# Side-chain requirements of a minibinder against a Bacillus group-specific protein

The target is a group-specific protein from Bacillus, possibly a single domain of it.

Target sequence: MSKFNSDVQGVLQRILKEKQPELLWIVNCRDFSILEIETIHELRDILADELIEKGFDEQDNINDFGRDLEKLIDVFGDLLP

Starting binder sequence: MDKIKGSKNVAKHARDEGVISEETYNELLAIINGAEKVEDISESEKRILLNAFSEARNPKMGFLFEVLLQ

Structure prediction before any mutation:
């Protein structure tokens, strides 16, 4: 069972395939609590950069991709102490 | 490129979502609009920007500003 819905999982997979393929295994991870804190920070930085770069439309409003990225950032942020 | 643009976008988004007040948003914009690049923003101004989200019920916005202000 996925820790998040399939739409958000697909977004994470696409980003990691392009930006940090060494972390792709995380997409299928059943338990995120095993992730090292440094890995969580790296993930959140990658997601934040994508949100900043691609998460807003030409009217400077958040788009659907940006909202998916917000969800991902929150998922991994909830793992931090 | 675009950390200043990104900062404006995040501030606008925070205002639109009700995370920060219109007054706080205008204060953040005054700092951000006075800069051409992140290096133009002083450490005291960066603290003001980050402190605007310290009481936020949405810590994600504070995190996004931290990334932007690096």
């Amino acid at each position: 069972m996925s820790k998040f819905n399939s739409d958000v999982q697909g977004v994470l997979q696409r980003i990691l395939k392009e930006k940090q393929p060494e972390l792709l295994w995380i997409v299928n991870c059943r338990d995120f609590s095993i992730l090292e804190i440094e890995t969580i920070h790296e993930l959140r930085d990658i997601l934040a950069d994508e949100l900043i770069e691609k998460g807003f439309d030409e009217q400077d409003n958040i788009n659907d991709f940006g909202r998916d990225l917000e969800k991902l950032i929150d998922v991994f942020g909830d793992l931090l102490p | 490129m675009d950390k200043i643009k990104g900062s404006k976008n995040v501030a606008k988004h925070a205002r639109d979502e009700g995370v920060i007040s219109e007054e706080t948003y205008n204060e953040l914009l005054a700092i951000i609009n006075g800069a051409e690049k992140v290096e133009d923003i002083s450490e005291s101004e960066k603290r003001i920007l980050l402190n605007a989200f310290s009481e936020a019920r949405n810590p994600k916005m504070g995190f996004l500003f931290e990334v932007l202000l690096q």

All structures and changes in binding are computational predictions, unconfirmed by measurement.

## 1. G6F, N9R and F63Y

Introducing G6F, N9R and F63Y into the starting binder, the initial working design, is predicted to weaken binding greatly. Beforehand, binder Gly6 grazes target Ile52, binder Asn9 rests against target Phe56 and Asp60, and binder Phe63 lies against target Arg44, Ala48 and Ile73. The variant cannot be placed reliably on the target. Every replacement is larger, so crowding is plausible, but no single mutation can be blamed.

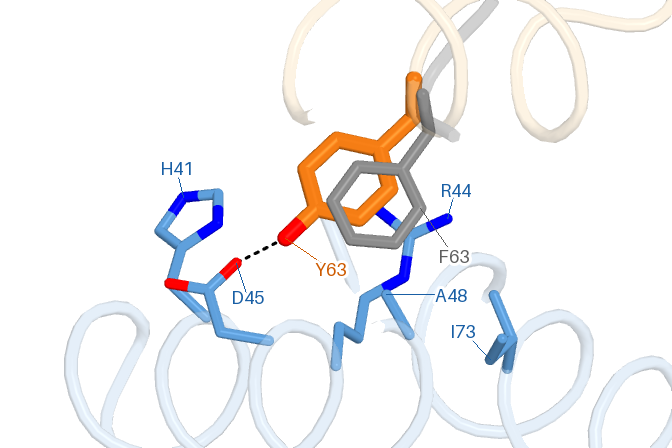
F63Y beside target His41, Arg44, Asp45, Ala48 and Ile73, with the old side chain gray, the new one orange and target residues blue. In every panel, a dashed line is a polar contact in that particular model; the text goes by what most predictions agree on, which may be fewer bonds.

## 2. V19K, E27K and K60R

The combination of V19K, E27K and K60R is predicted to impair binding. Binder positions 19 and 27 make no lasting target contact. In helix 4, Arg60 keeps the salt bridge Lys60 makes to target Asp74 and adds one to Glu70, but no longer packs against target Ile73 or Asp74. The bridge from binder Glu17 to target Arg67 also disappears, suggesting that an added charge pair need not offset disruption nearby.

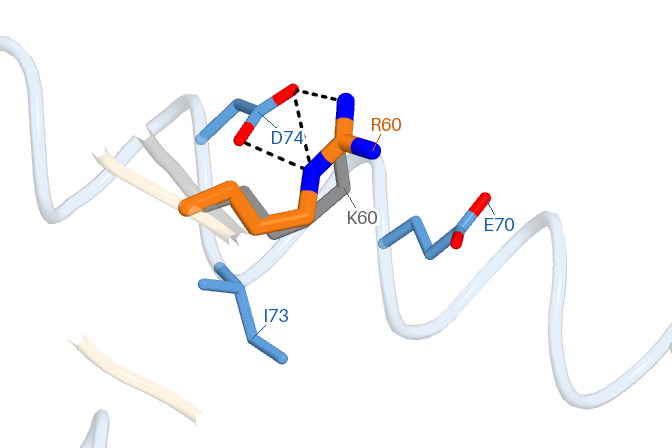
K60R with target Glu70, Ile73 and Asp74.

## 3. E17R

E17R alone is predicted to be strongly deleterious. Glu17, in binder helix 1, forms a salt bridge with target Arg67, whereas the variant has no dependable bound arrangement. Repulsion between the new arginine and that of the target is a reasonable inference.

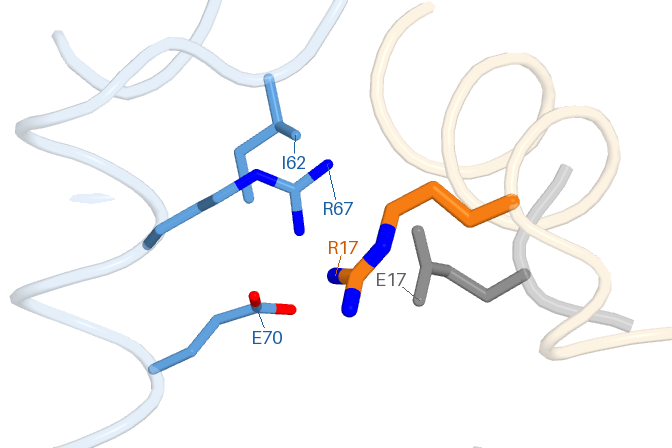
E17R laid onto the working design's pose, with target Ile62, Arg67 and Glu70.

## 4. H13R, F63M and L68F

With H13R, F63M and L68F, the modelled interface deteriorates sharply. Binder His13 originally lies against target Ile62 and hydrogen-bonds to Glu70, while binder Phe63 covers the patch around target Ala48 and binder Leu68 meets target Ile52. The mutations reshape all these side chains at once, and without a reliable complex their effects cannot be separated.

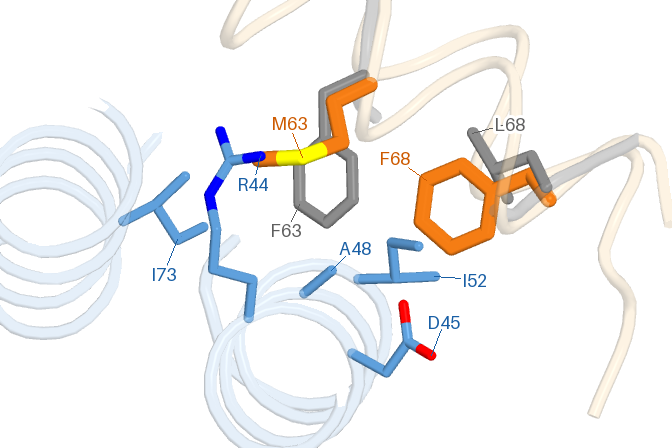
F63M and L68F laid onto the working design's pose, with target Arg44, Asp45, Ala48, Ile52 and Ile73.

## 5. H13V

The single mutation H13V is predicted to impair binding severely. No convincing binding mode remains. Histidine offers both a flat ring to set against target Ile62 and a hydrogen-bonding nitrogen for target Glu70. The short, branched valine cannot form that bond and probably fills the space poorly.

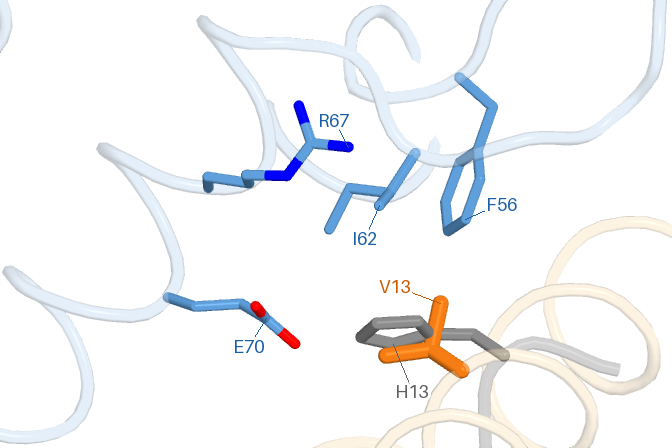
H13V with target Phe56, Ile62, Arg67 and Glu70.

## 6. N9I, V10T and L64V

Together, N9I, V10T and L64V are predicted to weaken binding greatly. Binder Ile9 still meets target Phe56 and Asp60, but position 10 loses its light touch on Phe56, and the shorter Val64 no longer reaches target Ala48. The salt bridge from binder Lys5 to target Asp60 also goes, as does the hydrogen bond from binder Lys12 to the backbone of target Gln59. Both nonpolar and polar losses may contribute.

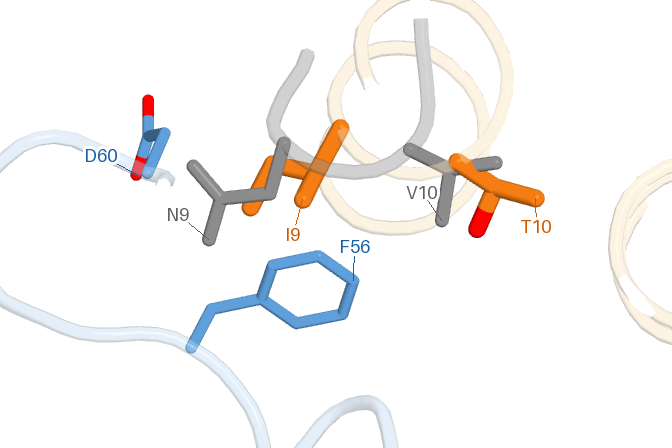
N9I and V10T with target Phe56 and Asp60.

## 7. G6L, D16E and L68E

The variant carrying G6L, D16E and L68E is predicted to be highly deleterious. Binder Gly6 and Asp16 only skim target Ile52 and Asn61, respectively, whereas binder Leu68 sits against Ile52. The variant yields no trustworthy complex. A carboxylate facing this hydrophobic target residue is a possible cause, as is added bulk at binder position 6.

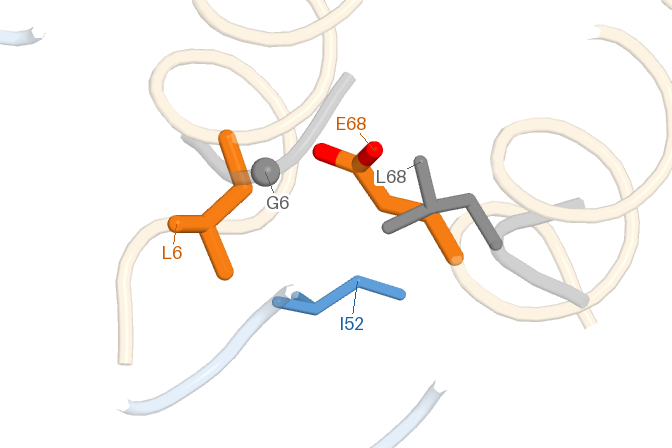
G6L and L68E with target Ile52.

## 8. K12L, E17P and L68V

K12L, E17P and L68V are jointly predicted to impair binding severely. Binder Lys12 hydrogen-bonds to a target loop, through Asn61 and the backbone of Gln59 and Asp60, which a leucine side chain cannot do. Proline may also distort helix 1, and valine offers less reach toward target Ile52. These remain inferences, since the variant's placement is uncertain.

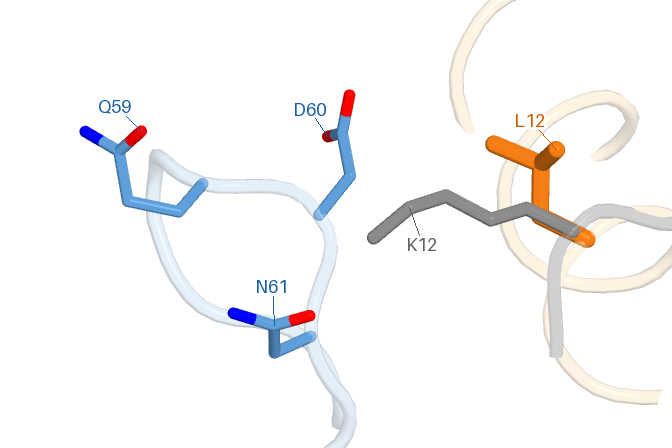
K12L with target Gln59, Asp60 and Asn61.

## 9. S54I

S54I is predicted to strengthen binding, and it enters the working design. Neither serine nor isoleucine at this helix 3 position touches the target consistently. Elsewhere, binder Met1 comes to rest on target Glu53, and binder Lys60 gains a salt bridge to target Glu70. The effect appears indirect, perhaps arising from how the binder's helices settle together.

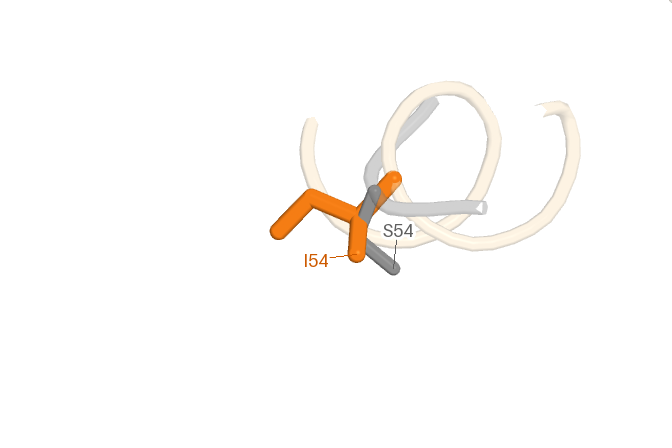
S54I, with no target residue close enough to be drawn.

## 10. G62L

Adding G62L is predicted to weaken binding greatly, so the working design keeps its glycine. Binder Gly62 lies in helix 4 without a stable target contact, yet the variant has no reliable bound position. The contacts do not explain this result.

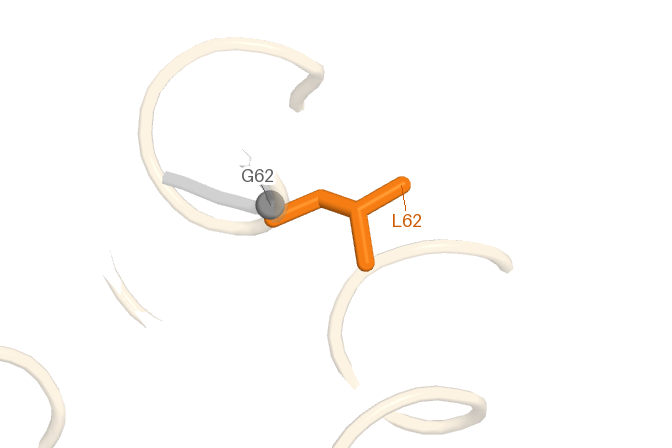
G62L, with no target residue near enough to show.

## 11. S7M, N9Q and A30S

With S7M, N9Q and A30S, the modelled interface improves, and all three are carried forward. Binder Gln9 stays against target Phe56 and Asp60, and its longer amide side chain adds a hydrogen bond to Asp60. Binder Val10 now packs against target Phe56, although binder Lys5 loses its salt bridge. Binder positions 7 and 30 remain out of contact, and this comparison cannot assign the gain to any one mutation.

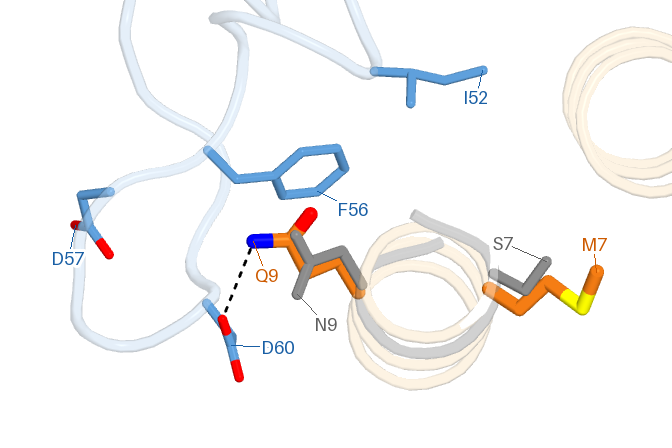
N9Q and S7M with target Ile52, Phe56, Asp57 and Asp60.

## 12. Q9N, S30A and G62L

The reversions Q9N and S30A, combined with G62L, are predicted to be beneficial, and this variant becomes the working design. Binder Asn9 gives up the hydrogen bond to target Asp60, but binder Lys5 regains its bridge there. Binder Lys12 bonds to the backbone of target Gln59, and binder Met1 meets target Asp49.

Binder Ala30 and Leu62 make no persistent target contact. Only Met7 distinguishes this sequence from variant 10, so the predicted tolerance of Leu62 appears to depend on it, possibly through packing within the binder.

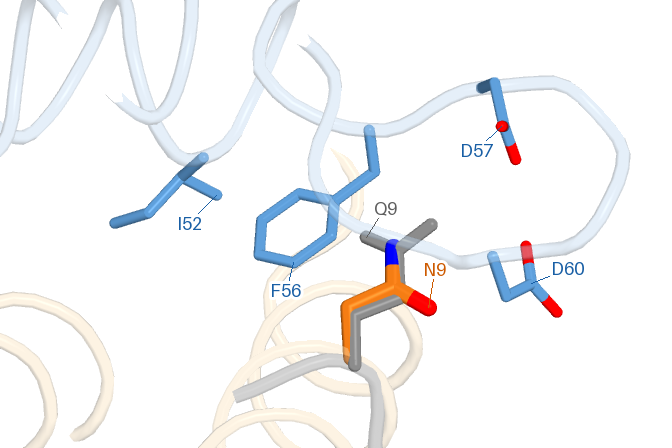
Q9N with target Ile52, Phe56, Asp57 and Asp60.

## 13. N9K, I32L and L68I

N9K, I32L and L68I together are predicted to be strongly deleterious. Binder Lys9 and Ile68 retain their predecessors' partners, and position 32 stays off the interface. The losses lie elsewhere, as binder Met1, Lys5 and Lys12 release target Asp49, Asp60 and the Gln59 backbone, respectively. Another lysine between Lys5 and Lys12 may unsettle that face of helix 1, though its effect is not isolated.

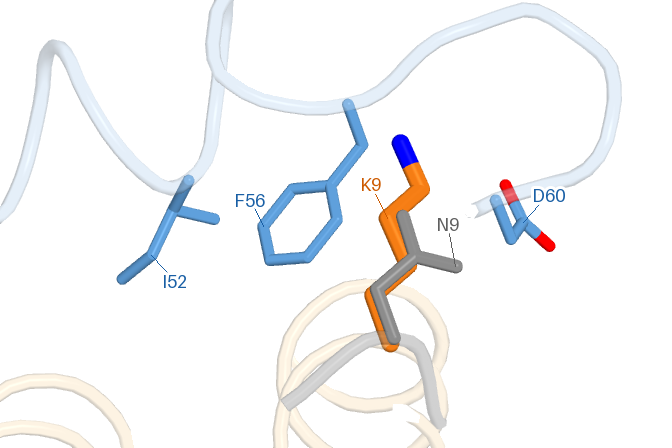
N9K with target Ile52, Phe56 and Asp60.

## 14. V19I, E27K and I54L

The set V19I, E27K and I54L is predicted to be neutral and is not retained. None of these binder positions engages the target steadily, before or after mutation. This is consistent with tolerance of conservative hydrophobic exchanges, and even a charge reversal, at these sites.

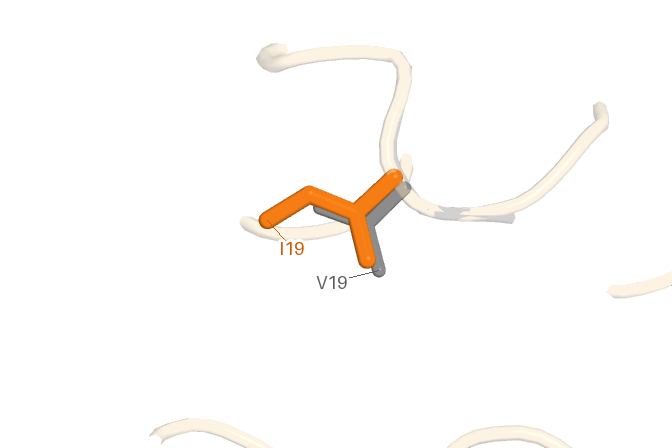
V19I, with no target residue close enough to be drawn.

## 15. L64G

L64G is predicted to impair binding severely. In the working design, Leu64 lies against target Ala48 and Leu51, and without it no credible complex is obtained. Glycine removes this hydrophobic surface and favors helices poorly, so it may also loosen binder helix 4.

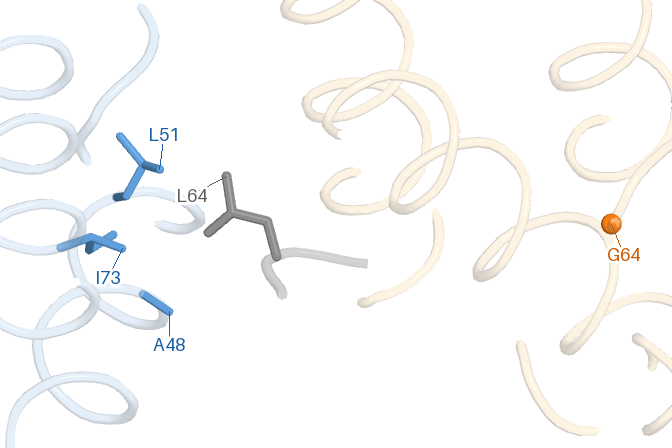
L64G laid onto the working design's pose, with target Ala48, Leu51 and Ile73.

## 16. E17A

E17A is predicted to leave binding essentially unchanged, and the working design keeps Glu17. Alanine loses the salt bridge to target Arg67 and forms no steady contact in its place. The bridge therefore seems dispensable in this background, suggesting that the predicted penalty of E17R comes more from introducing arginine than from removing glutamate.

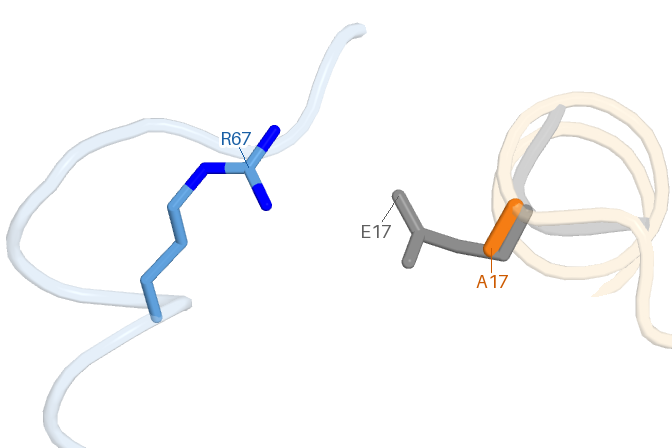
E17A with target Arg67.

## 17. K5M, N9S and F63M

The modelled interface deteriorates greatly with K5M, N9S and F63M. The uncharged binder Met5 only brushes target Asp60, where lysine forms a salt bridge, although binder Ser9 adds a hydrogen bond to that residue. Binder Met63 retains target Arg44 and Ile73 but loses Ala48. The new bond apparently cannot compensate for the combined losses, which include the contacts of binder Met1 with target Asp49 and Ile52.

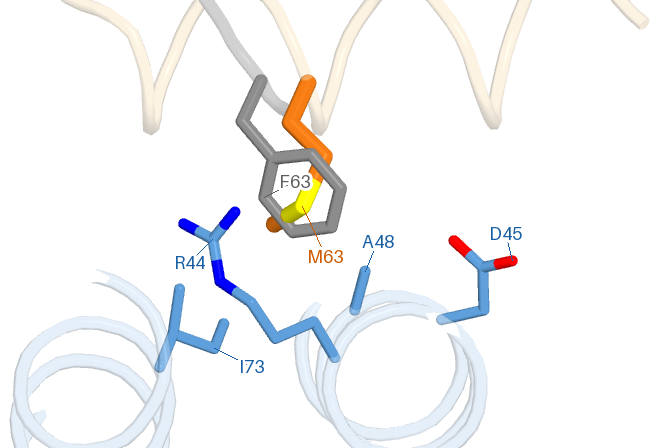
F63M with target Arg44, Asp45, Ala48 and Ile73.

## 18. N9K, E17D and F63W

Combining N9K, E17D and F63W is predicted to weaken binding. Binder Trp63 keeps the partners of phenylalanine, and binder Lys9 adds a hydrogen bond to the backbone of target Ile52. Binder Asp17 still pairs with target Arg67 but approaches the like-charged Glu70. Meanwhile, binder Lys5, Lys12 and Val67 lose their respective contacts with target Asp60, the Gln59 backbone and Ala48, which may outweigh the gains.

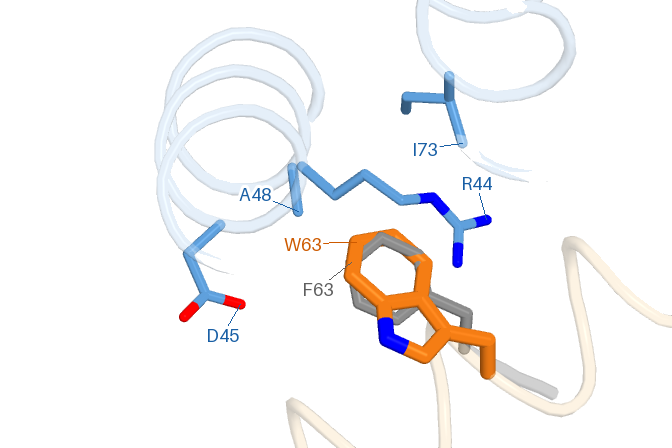
F63W with target Arg44, Asp45, Ala48 and Ile73.

## The resulting design and the target's preferences

The best design of the series is variant 12, which carries S7M, S54I and G62L and is predicted to bind far better than the starting binder. None of these side chains contacts the target steadily, so their contribution is presumably indirect.

Final binder sequence: MDKIKGMKNVAKHARDEGVISEETYNELLAIINGAEKVEDISESEKRILLNAFIEARNPKMLFLFEVLLQ

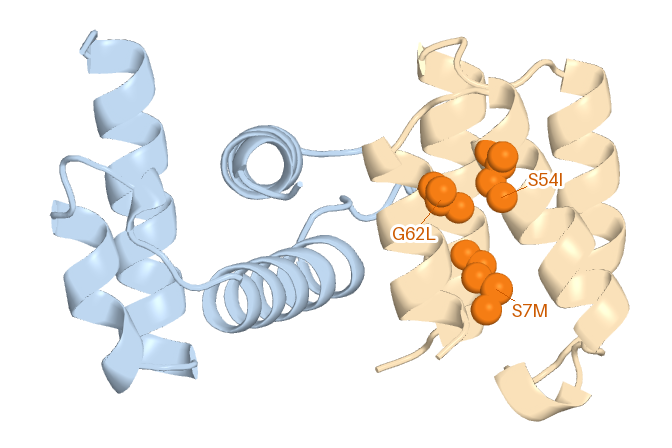
The final complex, with the target pale blue, the binder pale orange and the side chains that differ from the start as orange spheres.

On binder helix 1, the predictions favor a polar face: Lys5 paired with target Asp60, a neutral amide at position 9 against target Phe56 and Asp60, and Lys12 donating hydrogen bonds to target Asn61 and the Gln59 backbone. Binder His13, which combines packing against target Ile62 with a hydrogen bond to Glu70, is supported by a single-mutation comparison. Binder position 17 accepts glutamate or alanine, but arginine is disfavored opposite target Arg67.

On binder helix 4, they favor Lys60 bridging target Glu70 and Asp74, followed by a hydrophobic face. Binder Phe63 covers target Arg44, Ala48 and Ile73, binder Leu64 and Val67 gather around target Ala48, and binder Leu68 meets target Ile52.

The clearest mutations to avoid, by prediction, are H13V, E17R, L64G and G62L without Met7. Bulk at binder position 6, positive charge at position 9 and replacements of Lys5, Lys12, Lys60, Phe63 or Leu68 also fare poorly, although only combined mutations support those cautions. Overall, the predictions favor preserving both contact faces while supporting them with compatible hydrophobic residues elsewhere in the binder.